The target is thioredoxin from Polyporaceae.

Target sequence: MVVKAISGIEEYHSIINSDKVVLVEFWAQWCGPCRVMSPVFENMSNGTNGIQFFKVNIDDEDAISGEIGVRSIPMFVAFQHGRKIDQFIGASPPGLETLIHKVKASA

Starting binder, a 78-residue minibinder: MEELKEEDRKEIQELVKKAKKDISLDFYFDENGIGVQLKDKNGNILNMLFILKKYLNEAFIEDIKEVIKEVLEQEEEQ

Folding the sequences together gives this model.
Amino acid sequence: MVVKAISGIEEYHSIINSDKVVLVEFWAQWCGPCRVMSPVFENMSNGTNGIQFFKVNIDDEDAISGEIGVRSIPMFVAFQHGRKIDQFIGASPPGLETLIHKVKASA
Amino acid sequence: MEELKEEDRKEIQELVKKAKKDISLDFYFDENGIGVQLKDKNGNILNMLFILKKYLNEAFIEDIKEVIKEVLEQEEEQ
């Protein structure tokens, strides 16, 4: 529905330990490709049931981005029960759609 | 000005060559790192990403490899 920003490592761990699939966008304000994909991610969140959508600003959350190992943005990571189940890197709407379809089948 | 290391540049060129598709990569640089655009033979953008500056001297090439692999997998499903 609405993409919530994650704040702090404790909230991050709580969110990814969900029984539902959690999809997280890692982004930065200065990142041109991220600006292309953030509206796409938000729109897909409104059209997808059974998946929880979140975002992490890597400039604000060094501990979170460091734990998952974000080296390139935008990066989209799917979690369930505290484990990473899939990921997609880059500003490609078809690629993100493929990721969502794959992890939705696991929800 | 900041440039890709010669060994990394050569590795990227070998990946594109091995893809057997007309895929090209365009790079742009700024204070935050390296932007990368992957394009098909017609100039359509297949993907775009930004590699963070602090990881330029590490295994950043692995993220480029992953993106190229995914583009090739999508093309095969046509």

The structures and outcomes described here are model predictions, and none has been checked by experiment.

## Candidate 1: E31K and F50Q

The binder's Glu31, in a loop, has no steady target contact. Its Phe50, on strand 3, packs against target Trp30 and shares a backbone hydrogen bond with target Ile73. According to the prediction, this variant binds worse than the starting design, which remains the current lead. No reliable pose emerges. Polar glutamine may be a poor partner for the tryptophan ring, though the charge reversal could also contribute.

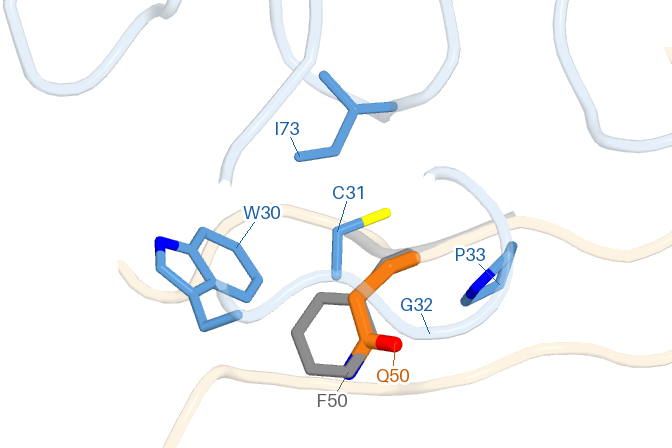
F50Q near target Trp30, Pro33 and Ile73, with the old side chain gray, the new one orange and target residues blue. Each close-up shows one of several predicted models, with close polar atoms joined by dashes; some don't hold up in repeat predictions, and the text doesn't count them.

## Candidate 2: N32H and M48T

The binder's loop residue Asn32 rests on target Trp30. Its Met48, on strand 3, touches target Pro33 and Ala91, bonding to the latter backbone to backbone. If these changes go ahead, the current lead is expected to be roughly matched as a binder, so it stays. His32 still meets Trp30, while Thr48 gives up the Ala91 packing but keeps Pro33 and the backbone bond, which may be enough.

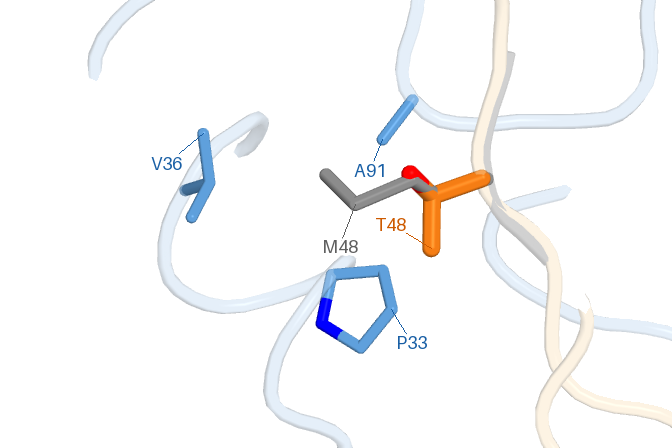
M48T beside target Pro33, Val36 and Ala91.

## Candidate 3: D30E and G35Q

Neither the binder's Asp30, on strand 1, nor its Gly35, on strand 2, steadily touches the target. Relative to the current lead, the pair strengthens the predicted association and is carried forward.

Glu30 makes no steady contact, but Gln35 reaches target Pro33, plausibly covering surface that glycine cannot. Binder Leu52 and Tyr55 gain contact with target Val70. The salt bridge to target Arg71 passes from binder Asp63 to Glu66, and Asp63 also leaves target Ser72. Neither change can be credited separately.

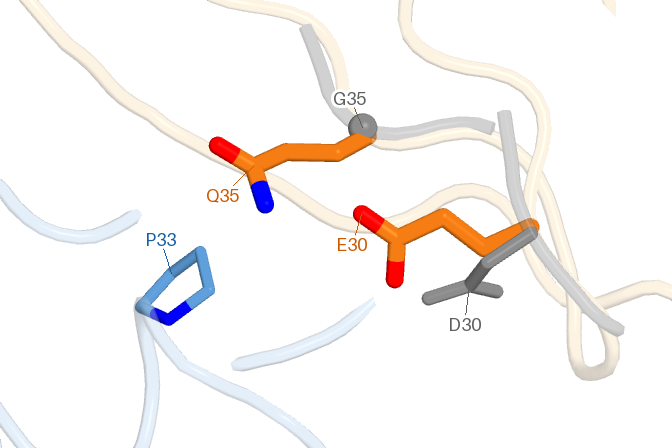
G35Q and D30E, with target Pro33.

## Candidate 4: Y55Q and E66D

The binder's loop residue Tyr55 lies against target Val70, and Glu66, on helix 2, forms a salt bridge with target Arg71. The variant is predicted to bind better and becomes the current lead.

Gln55 has no steady contact, while Asp66 keeps the bridge. Binder Asp63 regains its bridge to Arg71 as binder Glu70 loses one, and binder Val67 settles against target Ser72. Two short acidic side chains may hold the positively charged arginine well, although the changes are not tested apart.

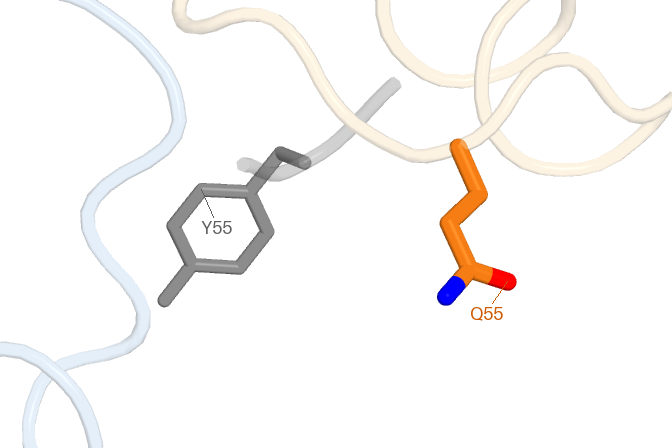
Y55Q, with the old binder laid onto the new pose and no target residue close enough to draw.

## Candidate 5: N32H and K65L

The binder's Asn32 touches target Trp30, while Lys65, on helix 2, has no steady contact. With these changes, the current lead would be about equalled in modelled binding, and it is retained. His32 preserves the tryptophan contact, and Leu65 finds no target surface to bury.

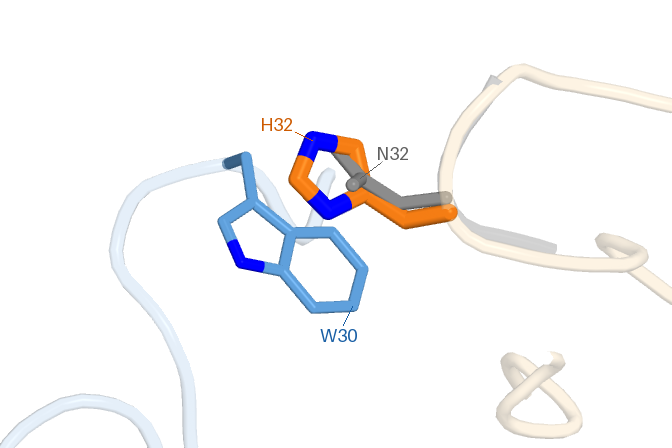
N32H beside target Trp30.

## Candidate 6: N32H and I51V

Here the change at binder Asn32, next to target Trp30, accompanies one at Ile51, a strand 3 residue that only grazes target Arg71 and Ser72. The pair greatly weakens the predicted association and is dropped.

His32 and Val51 make the same contacts as their predecessors. Elsewhere, three binder–target links disappear: the Asp66–Arg71 salt bridge, Val67–Ser72 packing and the Glu70–Gln87 hydrogen bond. Binder Gln55 now meets Arg71, and Asp63 meets Ser72. The larger isoleucine may help position helix 2, which carries all the lost links.

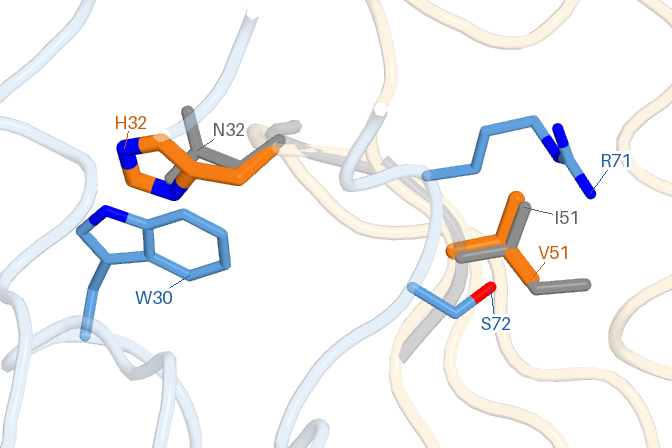
N32H and I51V, with target Trp30, Arg71 and Ser72.

## Candidate 7: N32H

Binder Asn32, which lies on target Trp30, now changes alone. According to the prediction, the variant binds much like the current lead, which stays. Histidine keeps the contact, and its neutrality points to I51V as the likely cause of the previous loss.

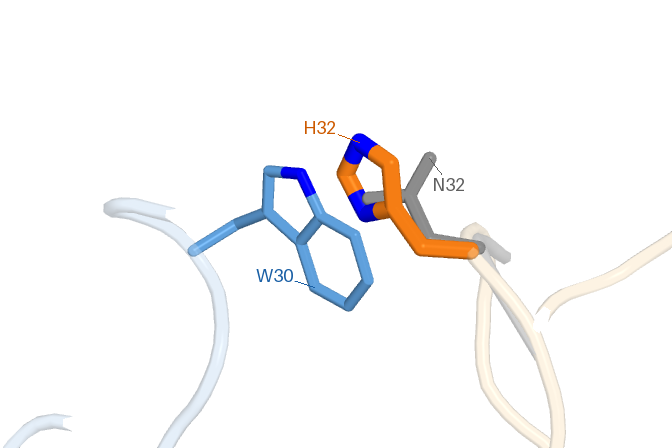
N32H against target Trp30.

## Candidate 8: D63M

The binder's Asp63, on helix 2, both packs against target Arg71 and pairs with its charge. If D63M goes ahead, the current lead is expected to be by far the better binder, so aspartate stays.

Met63 has no steady contact. The same three helix links vanish as in candidate 6, while binder Gln55 moves against Arg71. An uncharged side chain cannot replace the salt bridge, and its loss seems to unsettle the neighbouring contacts too.

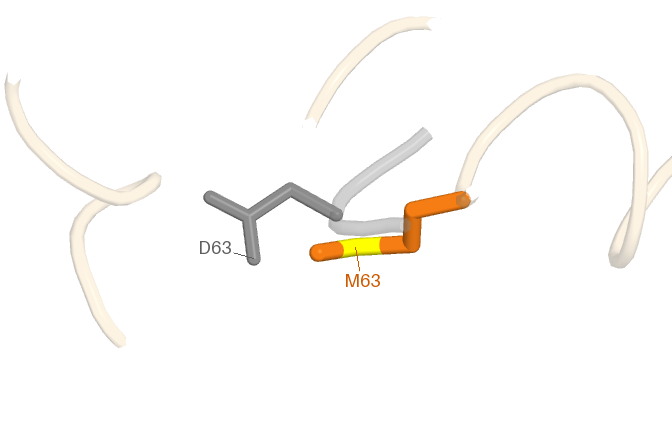
D63M, with the old binder laid onto the new pose and no target residue near enough to show.

## Candidate 9: M48T

In the current lead, binder Met48 packs against target Pro33, Val36 and Ala91. M48T leaves the predicted association essentially unaltered and is not adopted. Thr48 keeps only Pro33 and the backbone bond to Ala91, so methionine's reach appears dispensable. Binder Glu70 gains a bridge to target Arg71, while binder Asn47 and Gln74 lose packing on target Ser92 and Ile89, respectively.

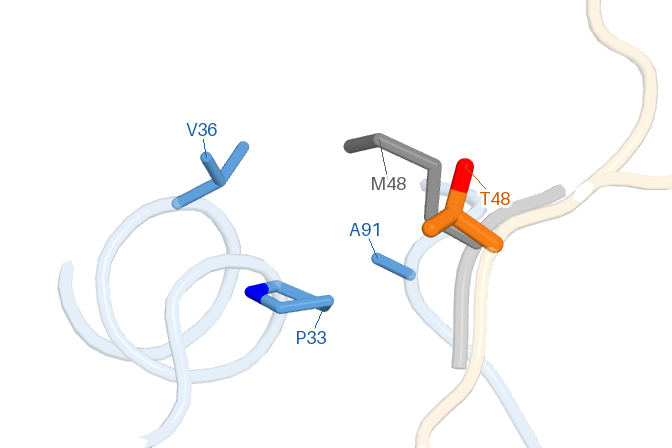
M48T with target Pro33, Val36 and Ala91.

## Candidate 10: E3Y, I23W, L46V and L49V

The binder's loop residues Glu3 and Ile23 have no steady target contact. On strand 3, Leu46 hydrogen-bonds through its backbone to target Ser92, and Leu49 touches target Ile89. This variant is predicted to bind better and takes over as the current lead.

Both valines keep those contacts, neither aromatic residue engages the target, and binder Gln74 stops packing on Ile89. The contacts do not explain the gain. Valine's preference for strands might help, but no change is isolated.

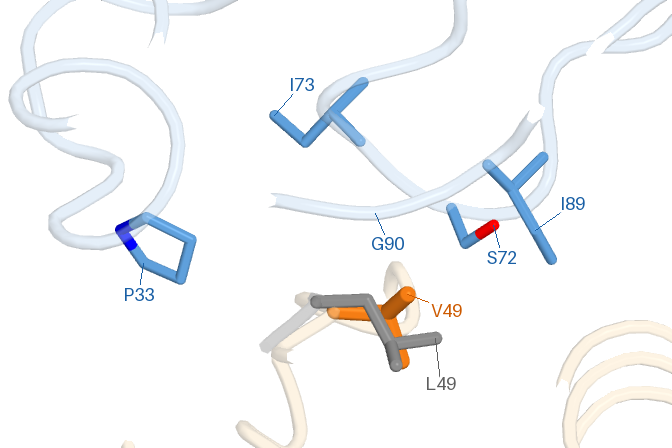
L49V among target Pro33, Ser72, Ile73, Ile89 and Gly90.

## Candidate 11: N47L, I51L, D63W and Q74F

On binder strand 3, Asn47 hydrogen-bonds to the backbone of target Ile89 and Ala91, and Ile51 brushes target Arg71 and Ser72. On helix 2, Asp63 pairs with Arg71, while Gln74 touches target Phe88 and bonds to the Ile89 backbone. With these changes made, the current lead would be much the stronger predicted binder, so it stays.

The pose shifts. Leu47 packs on target Gly90, Ala91 and Ser92 without hydrogen bonds, Leu51 remains peripheral, and Phe74 has no steady contact. Trp63 packs and bonds at Ile89 instead. Both aspartate bridges to Arg71 go, as does binder Val46's bond to Ser92. Greasy side chains probably cannot replace these polar partners, though the blame cannot be divided.

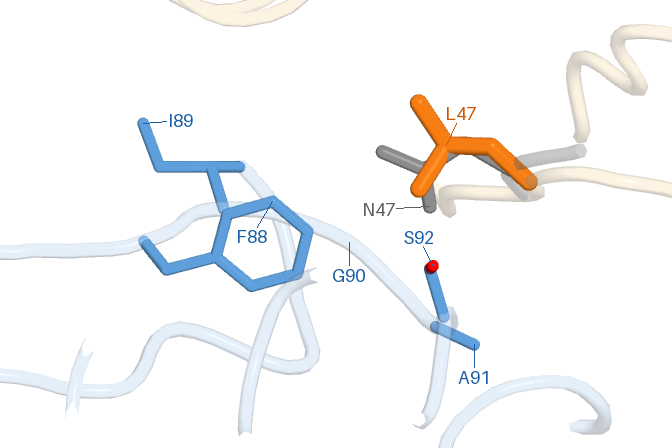
N47L beside target residues Phe88 to Ser92.

## Candidate 12: E2N

Binder Glu2, in the N-terminal loop, has no steady target contact. Relative to the current lead, E2N strengthens the modelled association and is carried forward. Asn2 makes no steady contact either, and binder Val49 loses its packing on target Ile89, so the contacts leave the gain unexplained.

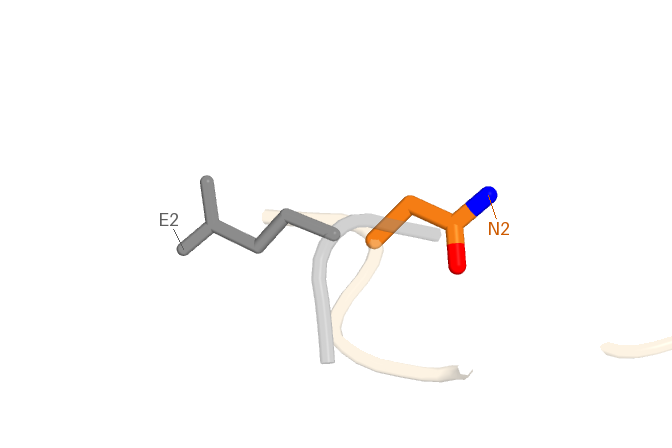
E2N, with the old binder laid onto the new pose and no target residue close enough to draw.

## Candidate 13: V67Q

The binder's Val67, on helix 2, sits against target Ser72. According to the prediction, the V67Q variant binds worse, and valine is retained.

Gln67 hydrogen-bonds to Ser72 and packs on target Arg71, but binder Asp63 loses its own packing there. At target Ile89, binder Val49 regains contact as binder Val71 loses it. The longer side chain may crowd its neighbours, costing more than the new bond repays.

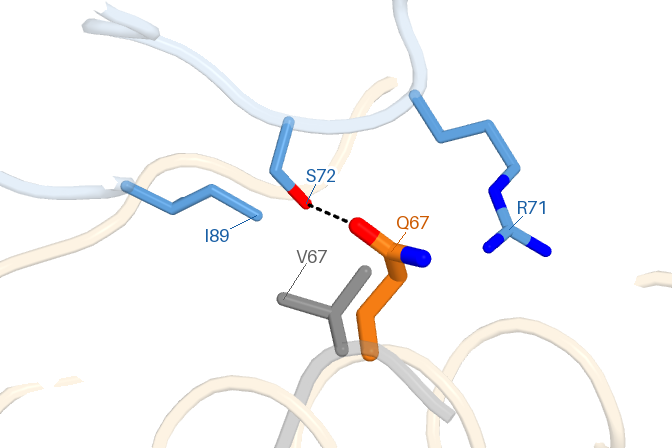
V67Q with target Arg71, Ser72 and Ile89.

## Candidate 14: N32A, Q35F, M48F and V71L

Binder Asn32 touches target Trp30, Gln35 and Met48 share target Pro33, and Val71, on helix 2, meets target Ile89. Met48 also reaches target Val36 and Ala91. If these changes go ahead, the current lead is expected to remain the better binder, so they are dropped. Every replacement keeps the same partners, leaving the loss unexplained, though two phenylalanines beside Pro33 might be too bulky.

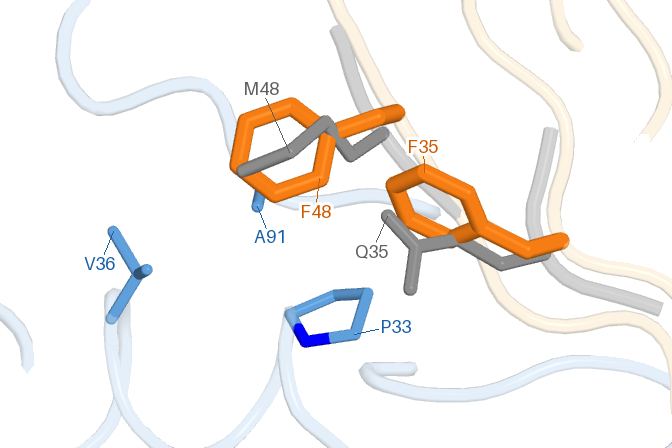
M48F and Q35F near target Pro33, Val36 and Ala91.

## Candidate 15: M48T

Binder Met48 still spans target Pro33, Val36 and Ala91. Shortening it to threonine makes little difference to the predicted association, and the current lead stands. Again Pro33 packing and the Ala91 backbone bond survive, and they seem sufficient.

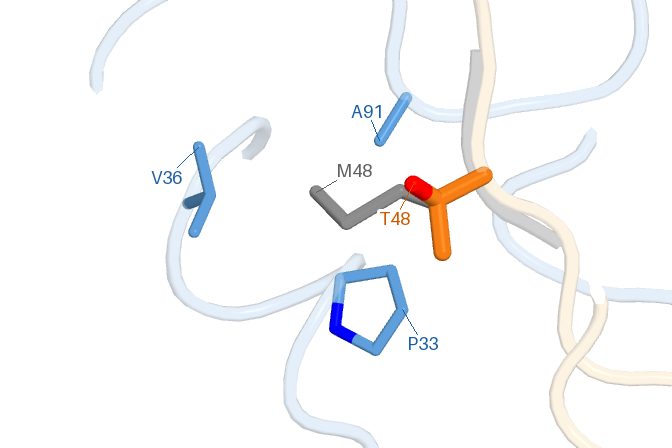
M48T next to target Pro33, Val36 and Ala91.

## Candidate 16: N32H

Binder Asn32 still rests on target Trp30. The N32H variant is predicted to bind about as well as the current lead and is not adopted. Either flat, polar group apparently suits the tryptophan.

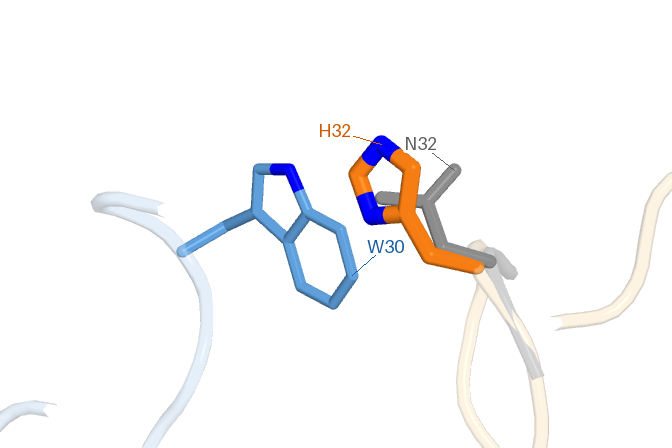
N32H with target Trp30.

## Candidate 17: M48L and F50I

On binder strand 3, Met48 covers target Pro33, Val36 and Ala91, and Phe50 lies on target Trp30. With both changed, the current lead would be the better binder in the model, so it stays.

Both backbone bonds persist. Leu48 packs only on Pro33, Ile50 touches Trp30 and Pro33, and binder Gln35 loses Pro33. Since threonine at 48 sheds the same packing harmlessly, the missing aromatic ring at 50 is the likelier cause, consistent with candidate 1 but not isolated.

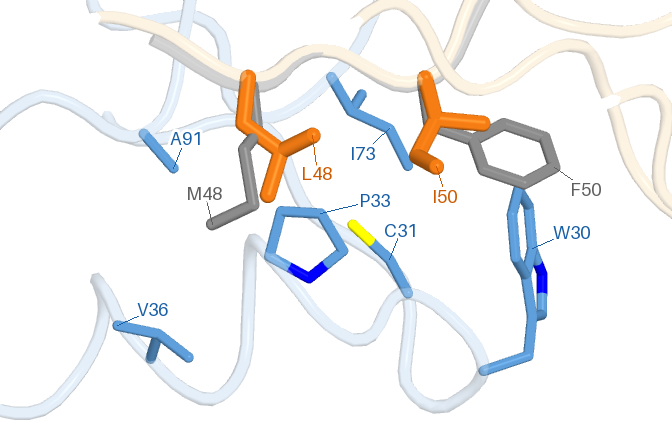
F50I and M48L near target Trp30, Pro33, Val36, Ile73 and Ala91.

## Candidate 18: K5T

Binder Lys5, in the N-terminal loop, has no steady target contact. K5T does not appreciably alter the predicted association and is left out. Thr5 likewise stays clear of the target.

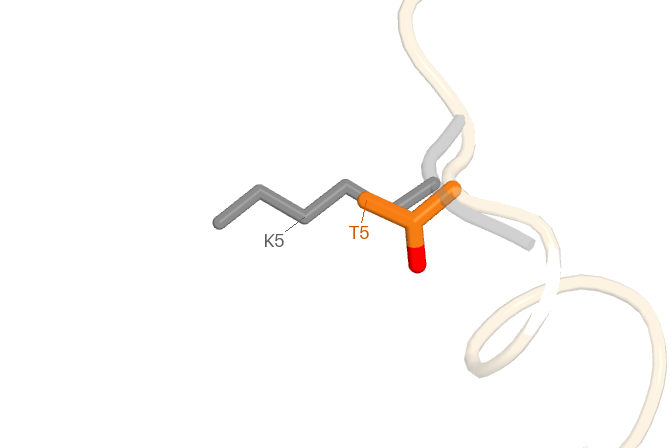
K5T, with no target residue close enough to draw.

## What the target asks of a binder

The best design is candidate 12, which carries E2N, E3Y, I23W, D30E, G35Q, L46V, L49V, Y55Q and E66D. It is predicted to bind far better than the starting design, with a confidently modelled interface.

Final sequence: MNYLKEEDRKEIQELVKKAKKDWSLDFYFEENGIQVQLKDKNGNIVNMVFILKKQLNEAFIEDIKDVIKEVLEQEEEQ

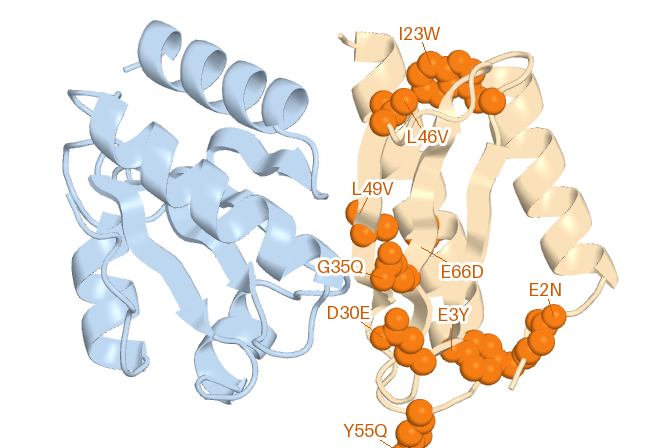
The final complex, with the target pale blue, the binder pale orange and side chains that differ from the start as orange spheres.

The predictions favor a strand that meets the target through its backbone, with binder positions 46, 48, 50 and 52 bonding to target Ser92, Ala91, Ile73 and Arg71, respectively. Binder Asn47 adds hydrogen bonds to the target's backbone. Around target Trp30 and Pro33, the favored binder residues are aromatic Phe50, hydrophobic Leu52 and Gln35, with asparagine or histidine at 32 and methionine or threonine at 48.

On binder helix 2, the predictions favor aspartates at 63 and 66 for target Arg71, compact valines at 67 and 71 for target Ser72 and Ile89, and polar Glu70 and Gln74 for the target's Gln87 to Ile89 stretch.

They argue against removing the charge at binder position 63, lengthening Val67 to glutamine or trimming Ile51, marginal though its target contact is. Less certainly, they discourage giving up the ring at 50 or replacing hydrogen-bonding side chains with bulky hydrophobic ones.